Designing a minibinder for a bacterial ferredoxin-type protein

How does a small protein grip a surface where negative charges, exposed aromatic rings and open loop backbone lie side by side? Carboxylates are costly to strip of water without a polar partner, rings are usually better covered, and backbone groups need well-aligned hydrogen bonds. This site on a bacterial 4Fe-4S ferredoxin-type domain-containing protein presents all three to a 74-residue minibinder.

Target sequence: MNKKQKKALKESIKHWERMLKPENWQGRESPLGVHCLCCMTFVFCEGCPIQQYTEKTDCYGTPYYDAEEAWAVKDKAIFNKHGKKMVKLMKKILKEDY

Starting binder: SNEREVTVETESGTARILRRDKRVQIHVNLTETGAPAAFQARLDSPAVRQALRDELREELPPDVAAAIIAVIDQ

This is the structural model for those sequences.
């Protein structure tokens, strides 16, 4: 990964970690919007390190959509389950730095 | 192909909306701040569609939000 990709991925990890804190449940940040630096940096997934690792667009093959659905239906337990898997995936991508 | 991109232009901003495989990605550039905004959602879940509308209305100027919602509700 280049420096731009590493920075975006690190900030996305922080974004998801903030959402997983109990005090931030359904607070300022959501999985849908503006706080994911990967989404802000890599328009339509072009160059996104998650897309390059999974070889799928739109976060397909990740826990993203299960977490998104859980957030929308206000299921904190299921959101935390899949959100933790999102953090684990992104940290694995960052560590493997291939 | 199952991919469609639409551009909407308003006084408060320009949005690029990519619809692919019952999912949407939205990229916005706001006129006043020049700041980018990005959104992503599945369109095949009524709960997620409503959350997306709420997020757009909360985070974006009304004219930009309304224009985007008109596209995604088609």
């Amino acid at each position: 990964m280049n420096k731009k990709q590493k920075k975006a991925l690190k900030e996305s990890i922080k974004h998801w970690e903030r959402m997983l804190k109990p005090e931030n449940w359904q607070g300022r940040e959501s999985p849908l919007g503006v706080h994911c630096l990967c989404c802000m940096t890599f328009v339509f997934c072009e160059g996104c390190p998650i897309q390059q690792y999974t070889e799928k667009t739109d976060c397909y093959g990740t826990p993203y959509y299960d977490a998104e659905e859980a957030w929308a239906v206000k299921d904190k337990a299921i959101f935390n389950k899949h959100g933790k898997k999102m953090v684990k995936l992104m940290k694995k991508i960052l560590k493997e730095d291939y | 192909s199952n991919e469609r991109e639409v551009t909407v232009e308003t006084e408060s901003g320009t949005a690029r909306i990519l619809r692919r495989d019952k999912r949407v990605q939205i990229h916005v550039n706001l006129t006043e701040t020049g700041a980018p905004a990005a959104f992503q959602a599945r369109l095949d879940s009524p709960a997620v569609r409503q959350a997306l509308r709420d997020e757009l209305r909360e985070e974006l100027p009304p004219d930009v939000a309304a224009a985007i919602i008109a596209v995604i509700d088609q």

Every structure here, like every gain, loss or tie, is computed rather than measured. Each variant is built from the baseline, the best design so far, and compared with it. Mutations are always in the binder.

Variant 1. Problem: True or false, His27→Arg with Glu58→Arg would boost the binder's affinity for the target. Solution: False; predicted affinity stays about level. On strand 3, His27 rests against target Val43. The longer arginine also reaches target Phe44 and Met40, donating a hydrogen bond to the latter's backbone. Position 58 in the helix goes from no steady contact to grazing target Trp71, while binder Arg42 loses its packing against target Tyr65. The added contacts bring no net benefit, so the starting design remains the baseline.

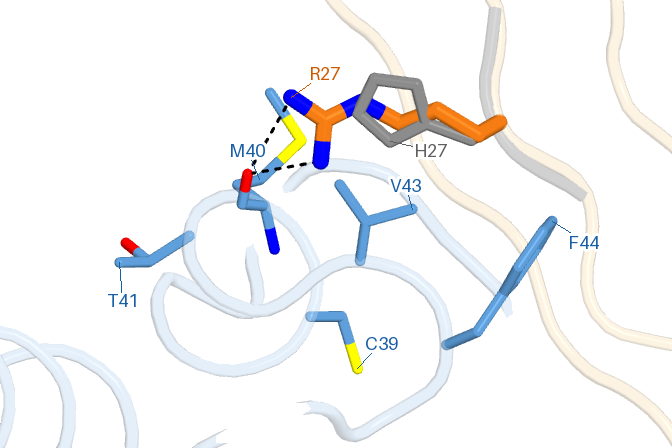
His27→Arg beside target Met40, Val43 and Phe44, with the old side chain gray, the new one orange and target residues blue. Dashes in these pictures mark polar contacts in a single prediction; only those that persist from model to model count as bonds in the text.

Variant 2. Problem: Do Arg42→Ile and Ala51→Tyr compromise recognition of the target? Solution: Yes, predicted recognition suffers badly, and both are dropped. In the baseline, Arg42 on strand 4 lies against target Tyr65 and makes a backbone hydrogen bond to target Glu68, while Ala51 in the helix just brushes target Leu32, Trp71 and Ala72. The variant cannot be placed reliably, so its contacts are unknown. Crowding by tyrosine and the loss of arginine are both plausible causes.

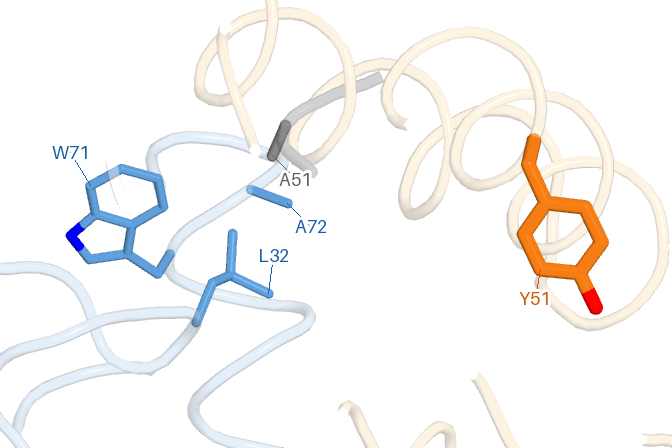
Ala51→Tyr, overlaid on the baseline pose, with target Leu32, Trp71 and Ala72.

Variant 3. Problem: True or false, Arg16→Tyr with His27→Asp would cost the binder some of its binding. Solution: True, binding is predicted to weaken. Arg16 on strand 2 touches target Phe44 and His27 touches target Val43, but neither replacement holds a steady contact. Uncovering this hydrophobic pair probably explains the decline, and a short, charged aspartate is poorly suited to covering it. The baseline stands.

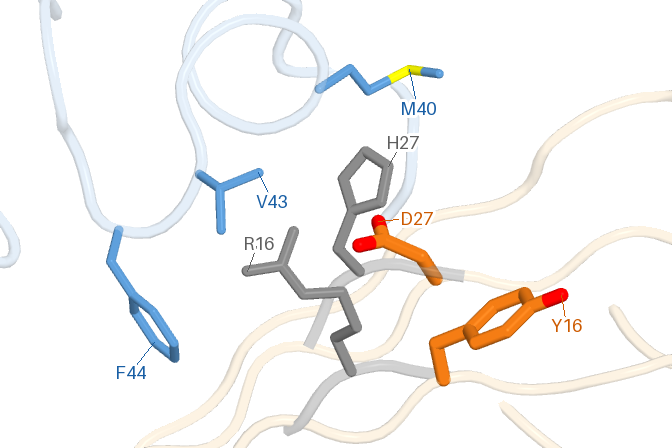
His27→Asp and Arg16→Tyr with target Met40, Val43 and Phe44.

Variant 4. Problem: Would Arg23→His with Pro36→His raise affinity? Solution: No, computed affinity is about the same. On strand 3, Arg23 lies against target Tyr60 and Tyr65; histidine trades Tyr60 for target Asp58 and adds a hydrogen bond to Tyr65. On strand 4, His36 turns a glancing contact with target Met40 into packing and a hydrogen bond to its backbone. Elsewhere, binder His27 gains target Phe44 and binder Phe39 loses target Gly33. The exchanges appear to cancel, and neither mutation is kept.

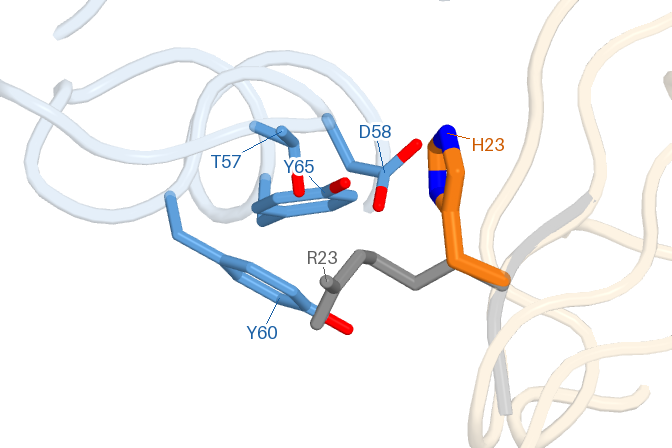
Arg23→His with target Thr57, Asp58, Tyr60 and Tyr65.

Variant 5. Problem: Is recognition compromised by Arg16→Glu with Val48→Tyr? Solution: Yes, modelled recognition falls sharply, so the baseline is unchanged. Val48 in the helix fits against target Glu68, Glu69 and Ala72, where a tyrosine ring may be too large. Glutamate also reverses the charge of a residue that covers target Phe44. With no trustworthy pose for the variant, either explanation remains a conjecture.

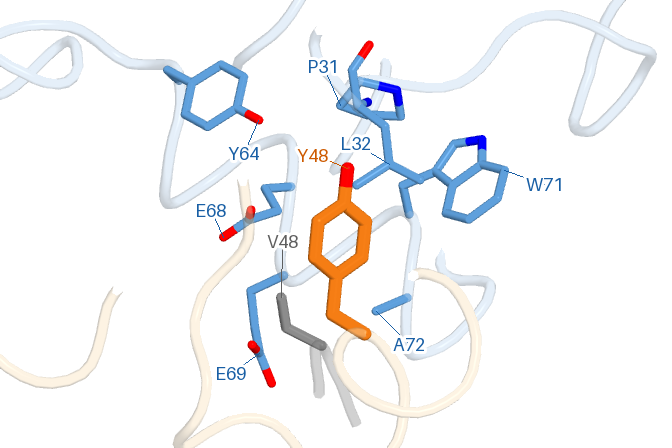
Val48→Tyr with target residues including Leu32, Glu68, Glu69 and Ala72.

Variant 6. Problem: True or false, His27→Arg with Gln40→Lys would sacrifice some binding. Solution: False; the binder gains predicted binding, and this variant becomes the baseline. Arg27 keeps target Val43, adds Phe44 and hydrogen-bonds to the backbone of target Cys39 and Met40, a natural role for a guanidinium group with several donors. On strand 4, Lys40 preserves glutamine's backbone hydrogen bonds to target Leu32 and Tyr64, and extends its packing from Tyr64 to target Cys39 and Cys59. Since Arg27 brings no gain in variant 1, Lys40 or the pairing may matter, but neither mutation is tested alone.

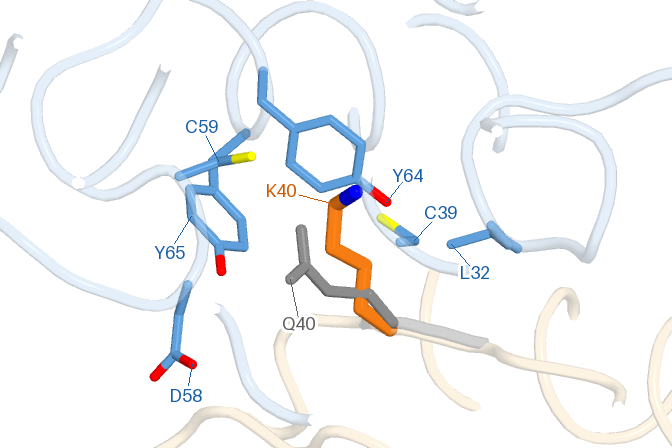
Gln40→Lys with target residues including Leu32, Cys39, Cys59 and Tyr64.

Variant 7. Problem: True or false, Arg16→Ala with Arg20→His would increase affinity. Solution: False; expected affinity goes down, and the pair is set aside. Alanine still touches target Phe44. On the same strand, however, His20 gives up arginine's hydrogen bond and packing with target Thr57 and its salt bridge to target Asp58. That loss is the likelier cause, as histidine is shorter and mostly uncharged.

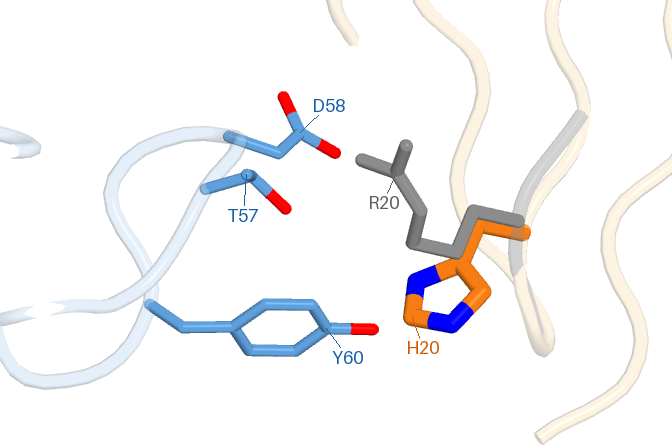
Arg20→His with target Thr57, Asp58 and Tyr60.

Variant 8. Problem: Do Glu11→Arg and Asn29→His impair recognition? Solution: No, predicted recognition is essentially unaffected. Neither loop position 11 nor position 29 on strand 3 steadily contacts the target, before or after. A salt bridge appears between binder Glu58 and target Arg28 without evident benefit, and the baseline stays.

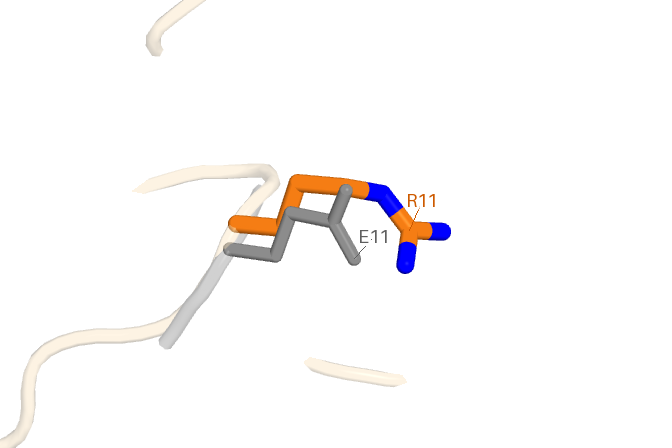
Glu11→Arg, with no target residue near enough to draw.

Variant 9. Problem: Would Ser12→Pro with Thr31→Pro cost the binder some binding? Solution: No, computed binding improves, and both prolines join the baseline. These loop positions have no steady target contact in either form. Elsewhere, binder Ala51 and Leu52 settle against target Leu32, Lys40 exchanges target Cys39 for Asp58, and Pro36 eases away from target Met40. Proline restricts the backbone and may steady the fold, but direct contacts do not explain the gain.

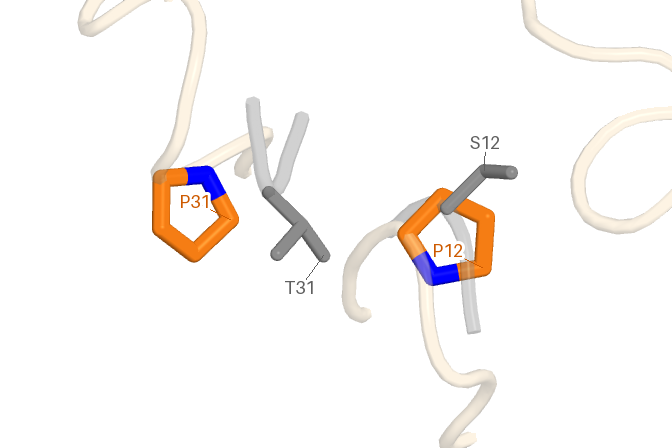
Ser12→Pro and Thr31→Pro, with no target residue close enough to show.

Variant 10. Problem: True or false, Arg16→Ile with Arg23→Val would boost affinity. Solution: False; predicted affinity drops, and neither is retained. Ile16 maintains contact with target Phe44, and Val23 lies against target Asp58, Tyr60 and Tyr65. Yet valine cannot form the salt bridge that Arg23 now makes with Asp58. Packing alone seems insufficient here, which fits the tolerance of hydrogen-bonding histidine in variant 4.

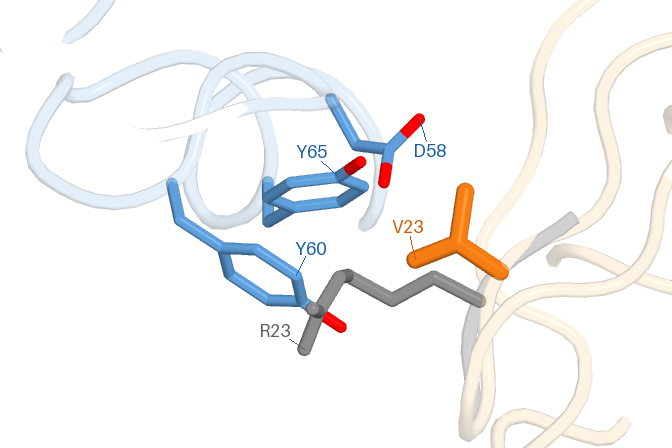
Arg23→Val with target Asp58, Tyr60 and Tyr65.

Variant 11. Problem: Do Arg20→Glu and Gln25→Met compromise recognition? Solution: Yes, modelled recognition weakens, leaving the baseline in place. On strand 3, methionine touches target Phe44 and Asp58 just as glutamine does. Glu20, though, only skims target Thr57 and loses the salt bridge to Asp58, whose charge it could repel. Binder Lys40 also leaves that aspartate. Together with variant 7, this suggests a need for positive charge at position 20.

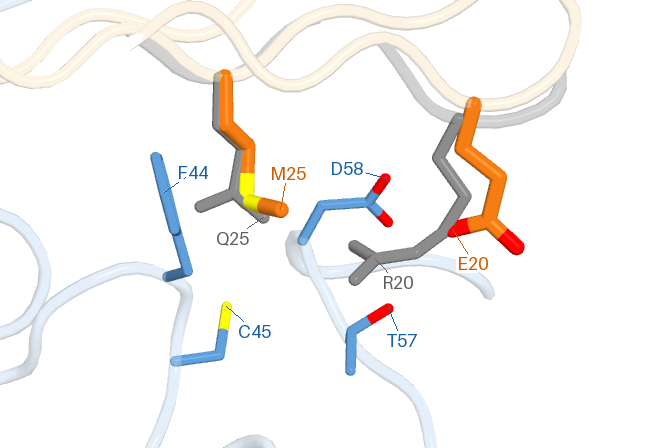
Gln25→Met and Arg20→Glu with target Phe44, Cys45, Thr57 and Asp58.

Variant 12. Problem: True or false, Arg23→Trp with Ala41→Leu would forfeit some binding. Solution: True, and the predicted loss is large, so both are discarded. Trp23 touches target Asp58, Tyr60 and Tyr65 but offers no salt bridge. On strand 4, Leu41 merely grazes target Leu32, Tyr65 and Glu68, as alanine does. Binder Ala38, Val48 and Ala51 lose their respective contacts with target Met40, Glu69 and Leu32, suggesting that the added bulk disturbs how the whole binder sits.

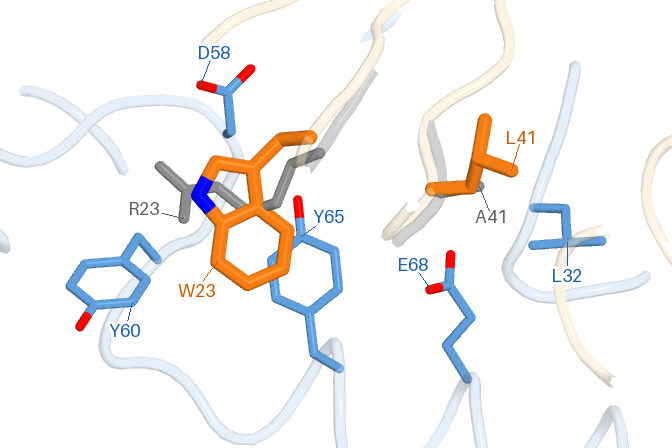
Arg23→Trp and Ala41→Leu with target Leu32, Asp58, Tyr60, Tyr65 and Glu68.

Variant 13. Problem: Would Ala37→Leu with Glu59→Met strengthen affinity? Solution: No, expected affinity holds roughly steady. On strand 4, Leu37 packs against target Val34, which alanine scarcely reaches. In the helix, Met59 makes less contact with that valine than glutamate does, and Ala51 and Leu52 lose their packing against target Leu32. One hydrophobic contact seems to be bought at the price of others, and the baseline remains.

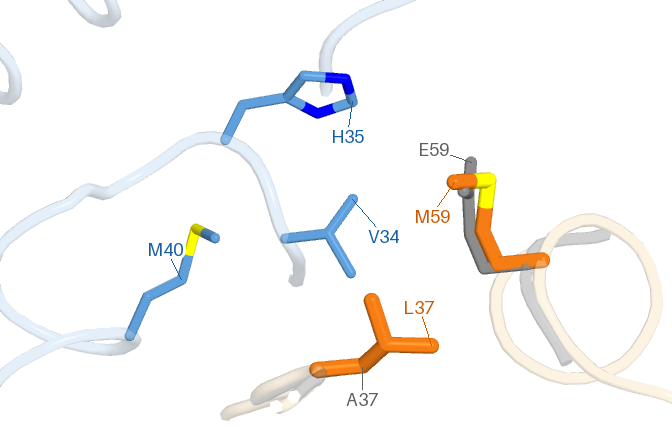
Glu59→Met and Ala37→Leu with target Val34, His35 and Met40.

Variant 14. Problem: Does Leu18→Gln with Arg42→Phe harm recognition? Solution: Yes, computed recognition is severely compromised, and the variant is dropped. No dependable pose emerges, so we can reason only from the baseline. Glutamine puts a polar amide where Leu18, on strand 2, covers target Phe44. Phenylalanine removes a flexible cation beside target Tyr65 and Glu68. Variant 2 also replaces Arg42 and fares poorly, although a second mutation clouds each case.

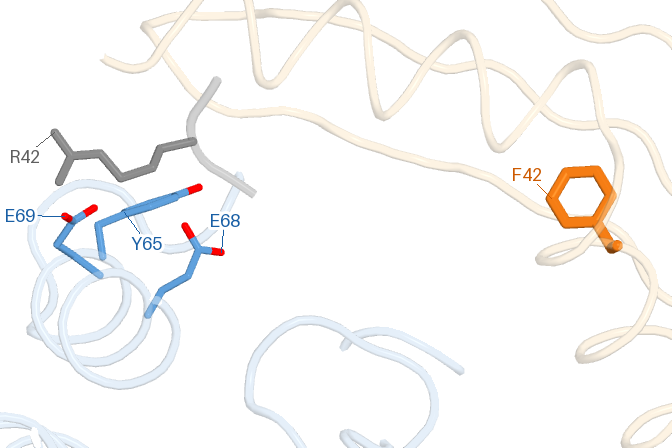
Arg42→Phe, overlaid on the baseline pose, with target Tyr65, Glu68 and Glu69.

Variant 15. Problem: True or false, Gln25→Ile with Ser45→Val would cost some binding. Solution: True, predicted binding declines, and the baseline holds. Ile25 preserves the contacts with target Phe44 and Asp58. Ser45, in a loop, hydrogen-bonds to target Glu69, whereas valine can only rest against it. Both mutations put hydrocarbon beside a carboxylate, which may displace water without compensation.

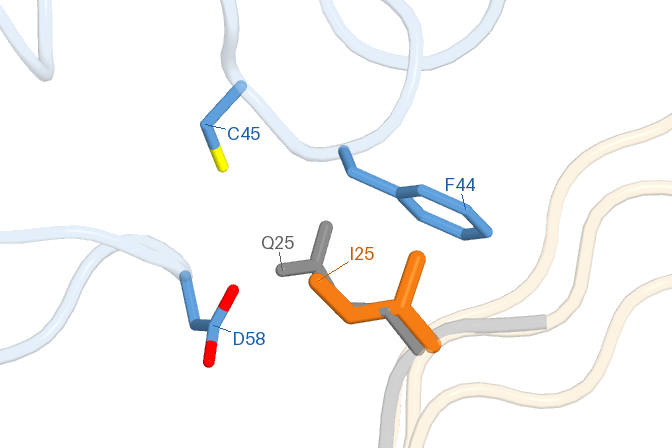
Gln25→Ile with target Phe44, Cys45 and Asp58.

Variant 16. Problem: True or false, Pro36→Ser with Glu59→His would boost affinity. Solution: True, modelled affinity goes up, and both enter the baseline. Ser36 brushes target Met40 as lightly as proline does, and His59 takes over glutamate's packing against target Val34. Binder Lys40 gains contact with target Tyr65. Serine may suit a strand better than proline, but these nearly unchanged contacts leave the improvement largely unexplained.

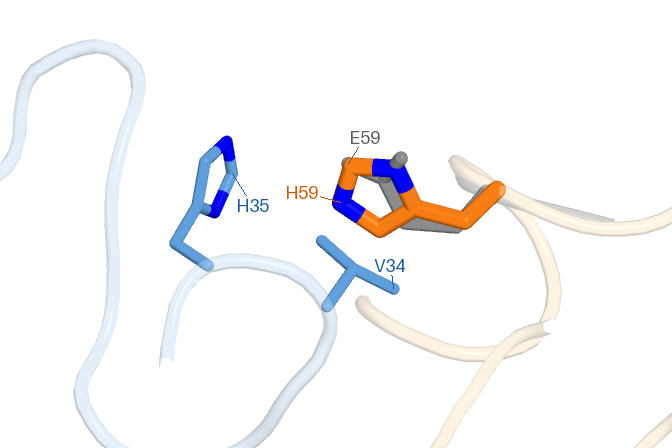
Glu59→His with target Val34 and His35.

Variant 17. Problem: Do Ala38→Leu and Ala51→Met compromise recognition? Solution: Yes, predicted recognition is far poorer, and neither is kept. On strand 4, Leu38 retains the backbone pairing with target Val34 and contact with Cys39, but loses Met40. Met51 spreads from target Leu32 to Trp71 and Ala72. Other contacts rearrange: binder Arg20 and Gln25 gain hydrogen bonds, while Arg27 loses target Phe44 and Lys40 loses target Asp58. Larger side chains may upset a close fit that the alanines permit.

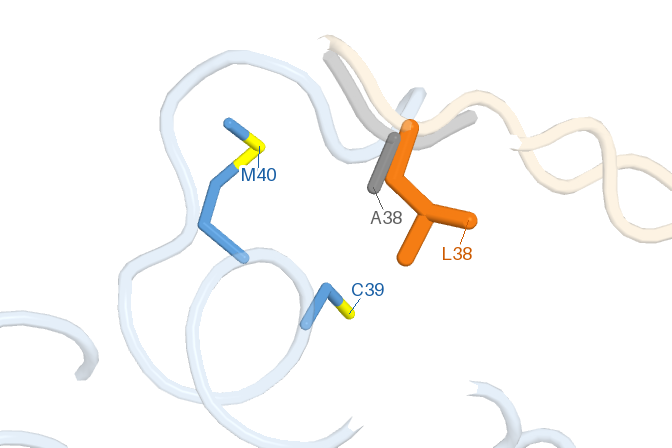
Ala38→Leu with target Cys39 and Met40.

The best design is variant 16, predicted to be far better than the start, with a confidently modelled interface. It carries Ser12→Pro, His27→Arg, Thr31→Pro, Pro36→Ser, Gln40→Lys and Glu59→His.

Final binder: SNEREVTVETEPGTARILRRDKRVQIRVNLPETGASAAFKARLDSPAVRQALRDELREHLPPDVAAAIIAVIDQ

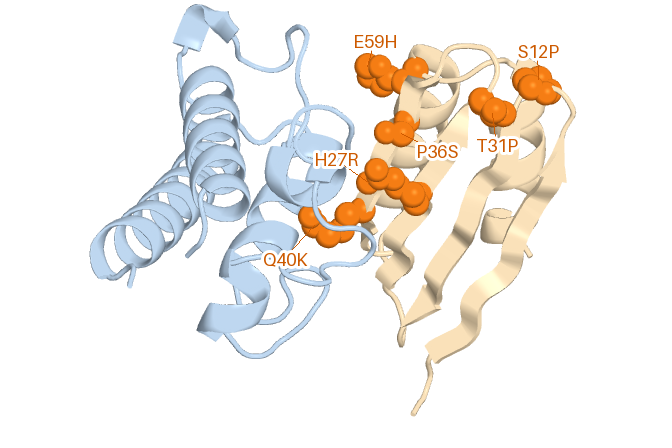
The final complex, with the target pale blue, the binder pale orange and side chains that differ from the start as orange spheres.

What, then, does this target want? With the caution that mutations come in pairs, the predictions favor a strand whose backbone, at binder positions 38 and 40, pairs with target Val34 and Leu32, supported by long, positive side chains. Arg20 and Arg23 form salt bridges with target Asp58, Arg27 reaches the backbone of target Cys39 and Met40, and Lys40 and Arg42 lie against target tyrosines. Binder Leu18 helps cover target Phe44, Ser45 offers a hydroxyl to target Glu69, and Ala38, Val48 and Ala51 supply compact nonpolar packing. The two loop prolines and the pair of Ser36 and His59 are also favored, for less clear reasons.

The predictions argue against removing the positive charge at binder positions 20 and 42, placing an acid at 27, replacing polar partners of the target's carboxylates with hydrophobic ones, and adding bulk at 38, 41, 48 or 51.